# Fitting an antibody Fv to a charged strand-and-loop site on a bacterial cupin

This site asks a binder to handle opposite charges at close quarters. Acidic and basic side chains lie beside exposed backbone and nonpolar patches, and any polar group that loses its water needs a new partner. The target is a bacterial cupin type-2 domain-containing protein.

Target sequence: MSETIQAAGYLARQADTPEVREAWGTLFWMVGEKEMPGAEQTLGVVEIKPGQRNPLHSHPNCEELLFVLSGTCEHLLGDETFQMGPGSVIRIPRGVKHWARCTSDEPLRAVIAFSAPDRRAINHEGEGSA

Starting Fv: VH: QVQLQESGPGLVKPSETLSLTCTVSGFSSSGRGVHWVRQAPGKGLEWLGVINASGEKDYNTPFTSRLTISVDTSKNQFSLKLSSVTAADTAVYYCARRHLLYFDHWGQGTLVTVSS VL: EIVLTQSPDFQSVTPKEKVTITCRASQSVYKNLHWYQQKPDQSPKLLIKHASTLESGIPSRFSGSGSGTDFTLTINSLEAEDAATYYCQQADSTIITFGQGTKLEIK

Predicted complex (target, then binder):
Amino acid sequence: MSETIQAAGYLARQADTPEVREAWGTLFWMVGEKEMPGAEQTLGVVEIKPGQRNPLHSHPNCEELLFVLSGTCEHLLGDETFQMGPGSVIRIPRGVKHWARCTSDEPLRAVIAFSAPDRRAINHEGEGSA
Amino acid sequence: QVQLQESGPGLVKPSETLSLTCTVSGFSSSGRGVHWVRQAPGKGLEWLGVINASGEKDYNTPFTSRLTISVDTSKNQFSLKLSSVTAADTAVYYCARRHLLYFDHWGQGTLVTVSS
Amino acid sequence: EIVLTQSPDFQSVTPKEKVTITCRASQSVYKNLHWYQQKPDQSPKLLIKHASTLESGIPSRFSGSGSGTDFTLTINSLEAEDAATYYCQQADSTIITFGQGTKLEIK
Repeated sequence: MSETIQAAGYLARQADTPEVREAWGTLFWMVGEKEMPGAEQTLGVVEIKPGQRNPLHSHPNCEELLFVLSGTCEHLLGDETFQMGPGSVIRIPRGVKHWARCTSDEPLRAVIAFSAPDRRAINHEGEGSA
Repeated sequence: QVQLQESGPGLVKPSETLSLTCTVSGFSSSGRGVHWVRQAPGKGLEWLGVINASGEKDYNTPFTSRLTISVDTSKNQFSLKLSSVTAADTAVYYCARRHLLYFDHWGQGTLVTVSS
Repeated sequence: EIVLTQSPDFQSVTPKEKVTITCRASQSVYKNLHWYQQKPDQSPKLLIKHASTLESGIPSRFSGSGSGTDFTLTINSLEAEDAATYYCQQADSTIITFGQGTKLEIK
């Protein structure tokens, strides 16, 4: 049970955070308007399986930072890709399409931080015409 | 230094396919995508579409059935094909590089006239 | 689709004048509004990025301001070489759009 997160409103541990499981990986939402009422930012951890990527998406209402804890990735940002490893950070401006693909044999683990407590996402997968 | 250069036929007959190439230098086509923008004589700029570094494409709504954008990374060349052209497709065609949300480099443009 | 509407469409101006061009977006683009200059028979040239950041090599007489839906390009002391058409642009949505353009002519 996550009573400590709700009761305290200030401290969260990843080990106590519900997993949001996807085919490509797992999200852990630790700080945000639902997790800590009154927060002004969103923060979580993303884990991306080897060779997988999250969907192409953008955030209409906030900027994102992605800080690599372990593993490596290729990160799409707009029309360009970047290689990232542990200790590197990428700033993803509001509205810019992006994804991260895990390129290491171990999963990519990264902190993801957002400048709004009510982070929104627009899924762009399949928007190219046939 | 970053350069983009459009090339292709300057005259295309109605109902045929307009075909253009954008040759890039100063960056790798495998690491960065390119956009196409056109401008009819005396008119404003019209965005046509993009192919990004991973080969994903977006086309402006009016062109989804007629437009194909592609890349040959071994040649550092992007291509545009627009099928079933009419006189309304007469324009200067640009390729352009986007940095995040704005175009930081443009080709010099090539005029394509659609006429019988 | 985000529609960008510029004002005025055309303006005849005298050197040394202060010139103001506006761009209105049909929905908020935050600060992601960019300005280009296009001289006759040339490709567009980036002037201002992110509403107010001057591109390297652009004269300081150019400035930009605004956020959300209302944006302004200002030329503080117009020079003869500033005769051109000016476009605003956004890429906040998948479909990239430009304003219809503002043509400045020197008297």

All structures and binding effects here are computed, not measured. Numbering is sequential along each chain, with no antibody scheme. Binder residues are marked VH or VL, and unmarked residues are the target's. Each variant is built from and compared with the reference, the best design up to that point.

## 1. VH E56→D / VH R98→S

In the starting design, VH E56 forms a salt bridge with R53, while VH R98 lies against D79 and pairs with its charge. Binding after these mutations is predicted to be much weaker.

The variant has no reliable bound structure. Shortening the acid and removing the arginine could break both salt bridges, but the two effects cannot be separated.

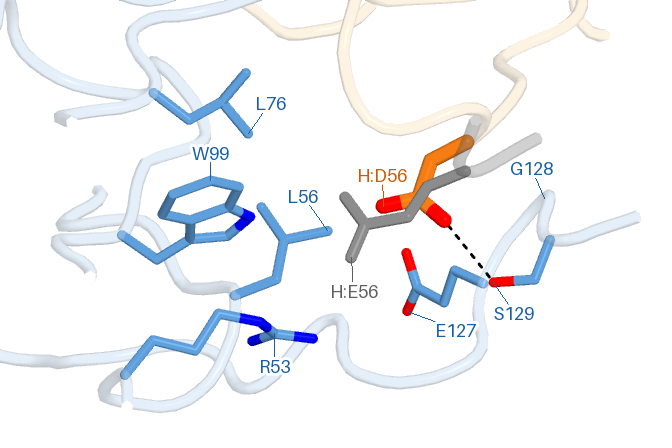
VH E56→D near R53, L56 and W99, with the old side chain gray, the new one orange and target residues blue. In every panel, a dashed line is a polar contact in that particular model; only those that persist from model to model count as bonds in the text.

## 2. VL Y30→W

VL Y30, in CDR-L1, rests against R94. Tryptophan here leaves modelled binding about as it is, and the reference stays.

The indole also rests on R94, so either ring seems to give the arginine enough flat surface.

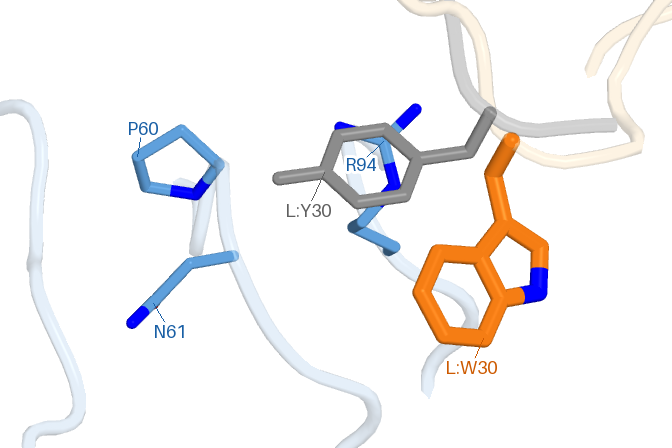
VL Y30→W beside P60, N61 and R94.

## 3. VH L100→D

VH L100, in CDR-H3, makes nonpolar contact with L77 and V96. The computed outcome for target engagement is essentially no change, and leucine is kept.

Aspartate trades both contacts for one with P93. That a charged group can stand in suggests leucine gains little from this patch.

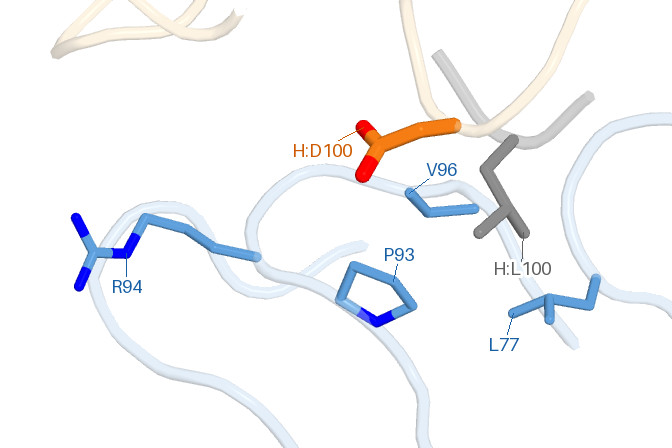
VH L100→D among L77, P93, R94 and V96.

## 4. VH G33→K / VH D58→S

VH G33 shares a backbone hydrogen bond with D79. VH D58 pairs with K97 but also sits near the like charge of E127. Predicted binding after the two mutations is far weaker.

No dependable pose emerges. Lysine may crowd the close backbone approach that glycine allows, and serine cannot keep the salt bridge. Either could contribute.

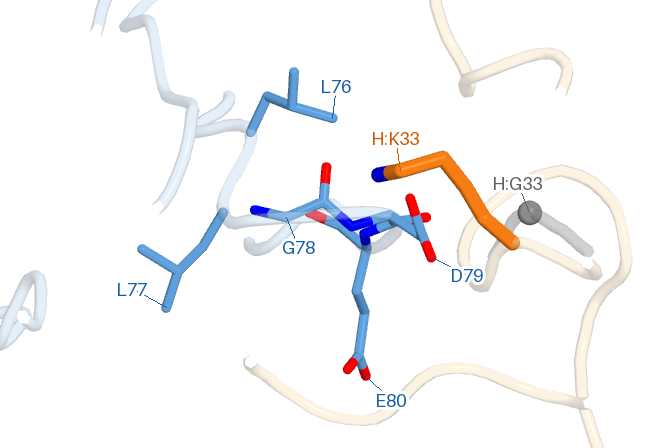
VH G33→K laid onto the reference pose, near G78, D79 and E80.

## 5. VH L100→I

The leucine touching L77 and V96 is replaced by its isomer. This mutation greatly strengthens predicted binding, and the variant becomes the reference.

Isoleucine keeps L77 and reaches F82 and P93 in place of V96, while VH S54 loosens its contact with W99. Since aspartate performs about as well as leucine, hydrophobicity alone is a poor explanation. Branching nearer the backbone probably fits the shape of this patch better.

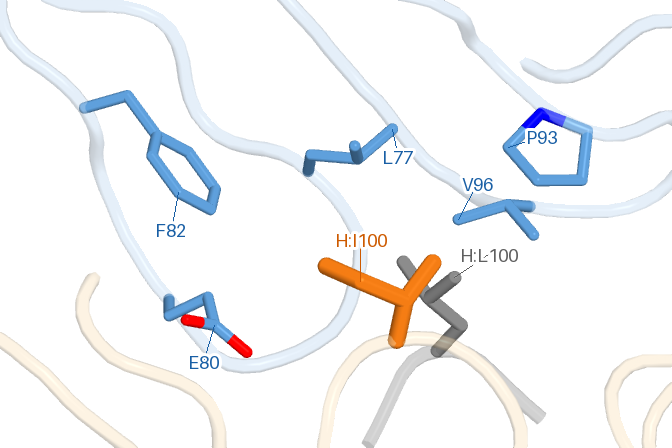
VH L100→I with L77, F82, P93 and V96.

## 6. VH R32→Y / VH Y59→M

VH R32 lies along E80 in a salt bridge, whereas VH Y59 only grazes S129. The expected outcome for engagement is a large loss.

The variant cannot be placed on the target with confidence. Losing the charge opposite E80 is the likelier cause, although a structural role for VH Y59 remains possible.

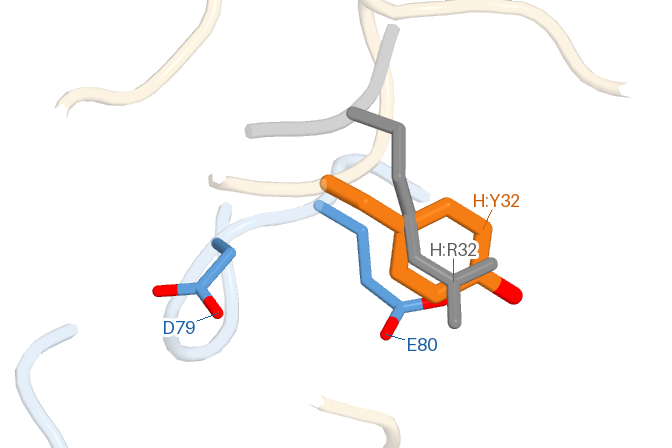
VH R32→Y laid onto the reference pose, beside D79 and E80.

## 7. VH S54→G / VL D92→Y

VH S54 now just brushes L76 and W99, and VL D92 forms a salt bridge with R94. Binding after this pair is computed to be stronger, and both mutations enter the reference.

VL Y92 gives up the salt bridge, lies against R94 and hydrogen-bonds to the backbone of P60. VH G54 remains marginal. Elsewhere, VH I100 gains V96 and VH L101 loses contact with P93. The tyrosine contacts offer one explanation, but glycine may also relax CDR-H2, so neither earns the credit alone.

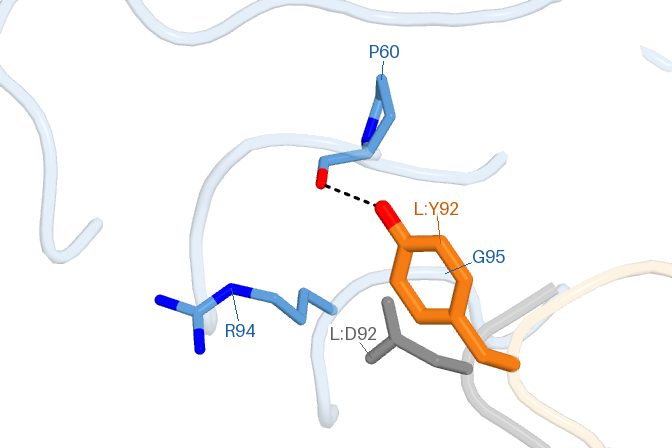
VL D92→Y next to P60, R94 and G95.

## 8. VH V50→Y / VH R98→S

VH V50 sits at the fringe of D79, the salt-bridge partner of VH R98. Together, these mutations sharply weaken modelled binding.

There is no trustworthy pose to inspect. Both variants carrying VH R98→S fare badly, which suggests that D79 needs this countercharge. Neither isolates the mutation, however, and here the bulky tyrosine could also crowd the site.

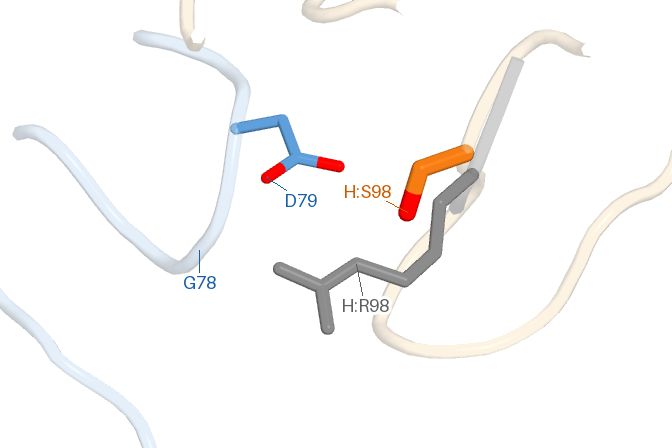
VH R98→S laid onto the reference pose, by G78 and D79.

## 9. VH E56→F / VL Y92→D

In the reference, VH E56 pairs with R53, contacts L56 and hydrogen-bonds to W99. VL Y92 meets R94 and the P60 backbone. The predicted outcome for engagement is a heavy loss.

Phenylalanine keeps only L56, and VL D92 restores the salt bridge to R94. VH R98 loses its packing against D79 and VH I100 its contact with V96, while VH L101 regains P93. A plausible cause is that a nonpolar ring cannot replace the carboxylate's bonds to R53 and W99, though the VL mutation may add to the cost.

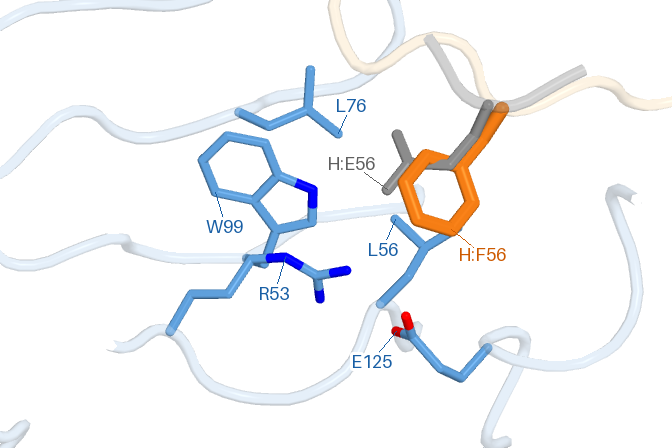
VH E56→F near R53, L56, L76 and W99.

## 10. VH H35→K

VH H35 sits against D79 and hydrogen-bonds to it. Binding after this single mutation is expected to be far weaker.

No convincing complex is obtained, even though lysine offers a positive charge near an acid. The position probably depends on the compact shape and hydrogen-bond geometry of the imidazole ring.

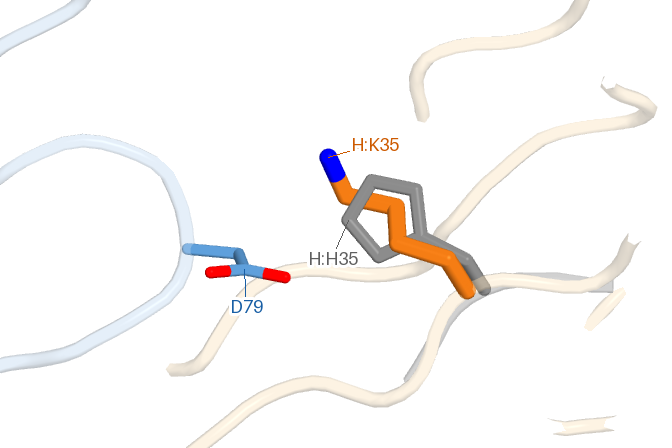
VH H35→K beside D79.

## 11. VH G33→K / VL Y92→Q

VH G33 bonds to the D79 backbone, and VL Y92 engages P60 and R94. This combination severely weakens predicted binding.

Lysine touches D79, but the backbone bond is gone. Glutamine keeps R94 without the bond to P60, and VH E56 loses its links to R53 and W99. Together with variant 4, this hints that a long side chain displaces CDR-H1, although VH G33→K is never tested alone.

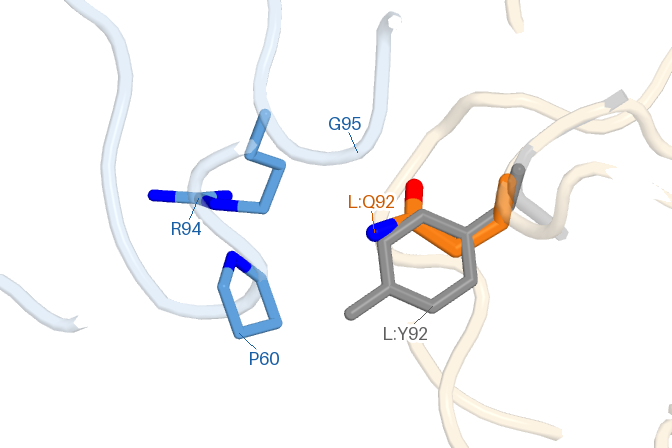
VL Y92→Q with P60, R94 and G95.

## 12. VH G31→T / VL T94→D

VH G31 makes a backbone hydrogen bond with T81, and VL T94 leans on K97. The modelled outcome for engagement is little change, so the reference stands.

VH T31 preserves the backbone bond. VL D94 adds a salt bridge to K97 but lies near E127, where repulsion may cancel the gain.

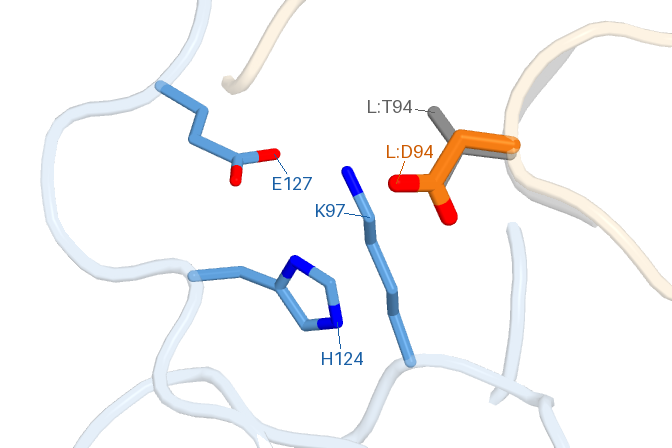
VL T94→D near K97, H124 and E127.

## 13. VH G31→T / VL Y92→D

The glycine bonded to T81 now changes along with the tyrosine facing P60 and R94. Computed binding after these mutations is about the same, and the variant is not adopted.

The T81 bond persists, and aspartate exchanges the tyrosine contacts for a salt bridge with R94. Unless threonine masks a loss, VL Y92→D costs little. That points toward VH E56→F in variant 9 and cautions against crediting only tyrosine in variant 7.

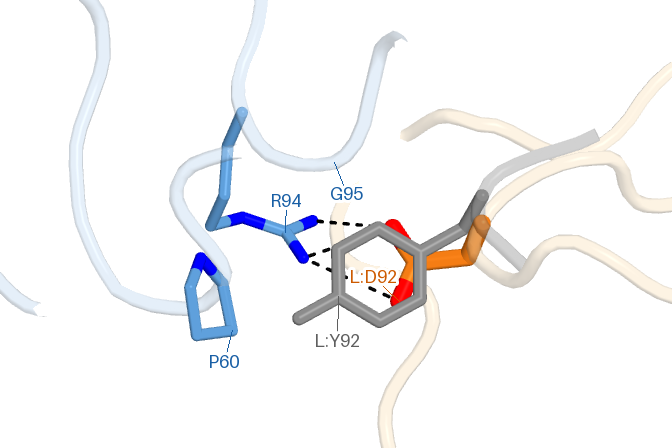
VL Y92→D beside P60, R94 and G95.

## 14. VH G31→T / VH L101→M

VH G31 holds T81 through the backbone, while VH L101 scarcely reaches V96. These mutations strengthen predicted binding, and both are carried into the reference.

Threonine again keeps the backbone bond, methionine settles against P93, and VL T94 gains a hydrogen bond to K97. Because VH G31→T also appears in two neutral variants, the flexible reach of methionine is the likelier contributor, though it is not isolated.

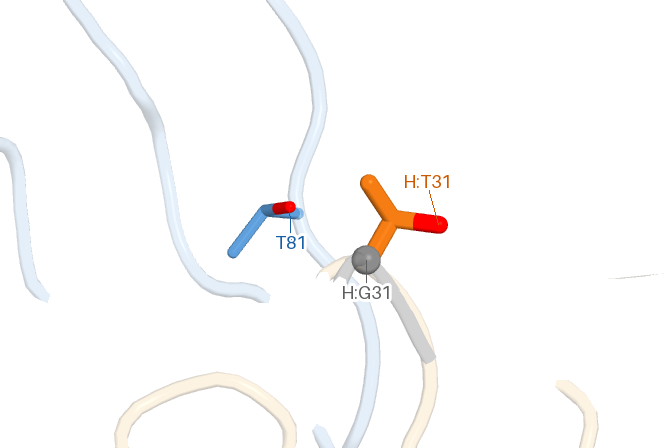
VH G31→T next to T81.

## 15. VH T31→I

VH T31 is hydrogen-bonded to T81, backbone to backbone. The predicted outcome for engagement is a loss, and threonine stays.

Isoleucine makes the same bond, so the contacts do not explain the difference. A larger, wholly nonpolar side chain may be less favorably solvated here.

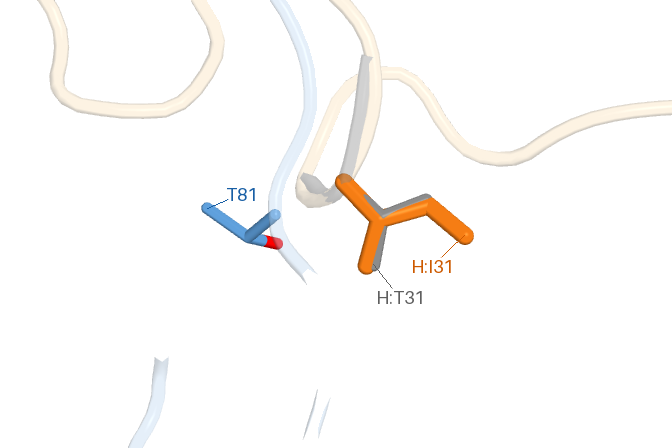
VH T31→I next to T81.

## What the target asks of a binder

The best design is variant 14, which carries VH G31→T / VH S54→G / VH L100→I / VH L101→M / VL D92→Y. Its interface is confidently modelled, and its predicted binding is far better than that of the start.

Final Fv: VH: QVQLQESGPGLVKPSETLSLTCTVSGFSSSTRGVHWVRQAPGKGLEWLGVINAGGEKDYNTPFTSRLTISVDTSKNQFSLKLSSVTAADTAVYYCARRHIMYFDHWGQGTLVTVSS VL: EIVLTQSPDFQSVTPKEKVTITCRASQSVYKNLHWYQQKPDQSPKLLIKHASTLESGIPSRFSGSGSGTDFTLTINSLEAEDAATYYCQQAYSTIITFGQGTKLEIK

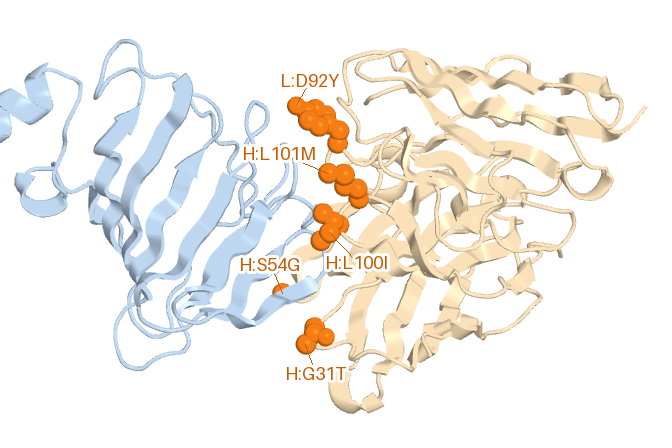
The final complex, with the target pale blue, the binder pale orange and side chains that differ from the start as orange spheres.

The predictions favor preserving the polar network around D79, E80 and T81. VH H35 and VH R98 hold D79, VH R32 pairs with E80, and VH T31, VH G33 and VH A53 supply backbone bonds. They also favor glutamate at VH 56, serving both R53 and W99. Much of this evidence comes from paired mutations, with VH H35 the best-supported requirement.

On the nonpolar patch, the clearest preference is isoleucine at VH 100, which in the final design contacts L77, F82 and V96 as well as E80. Methionine at VH 101 against P93, threonine at VH 31, glycine at VH 54 and tyrosine at VL 92 are favored in the pairs tested. R94 accepts either tyrosine or tryptophan at VL 30.

The predictions argue against lysine at VH 35 and isoleucine at VH 31, and more tentatively against bulk at VH 33 or removing the charges at VH 32, VH 56 and VH 98. An extra acid near both K97 and E127 shows no benefit. Overall, they favor keeping the VH charge pairs intact and refining side-chain shape around them.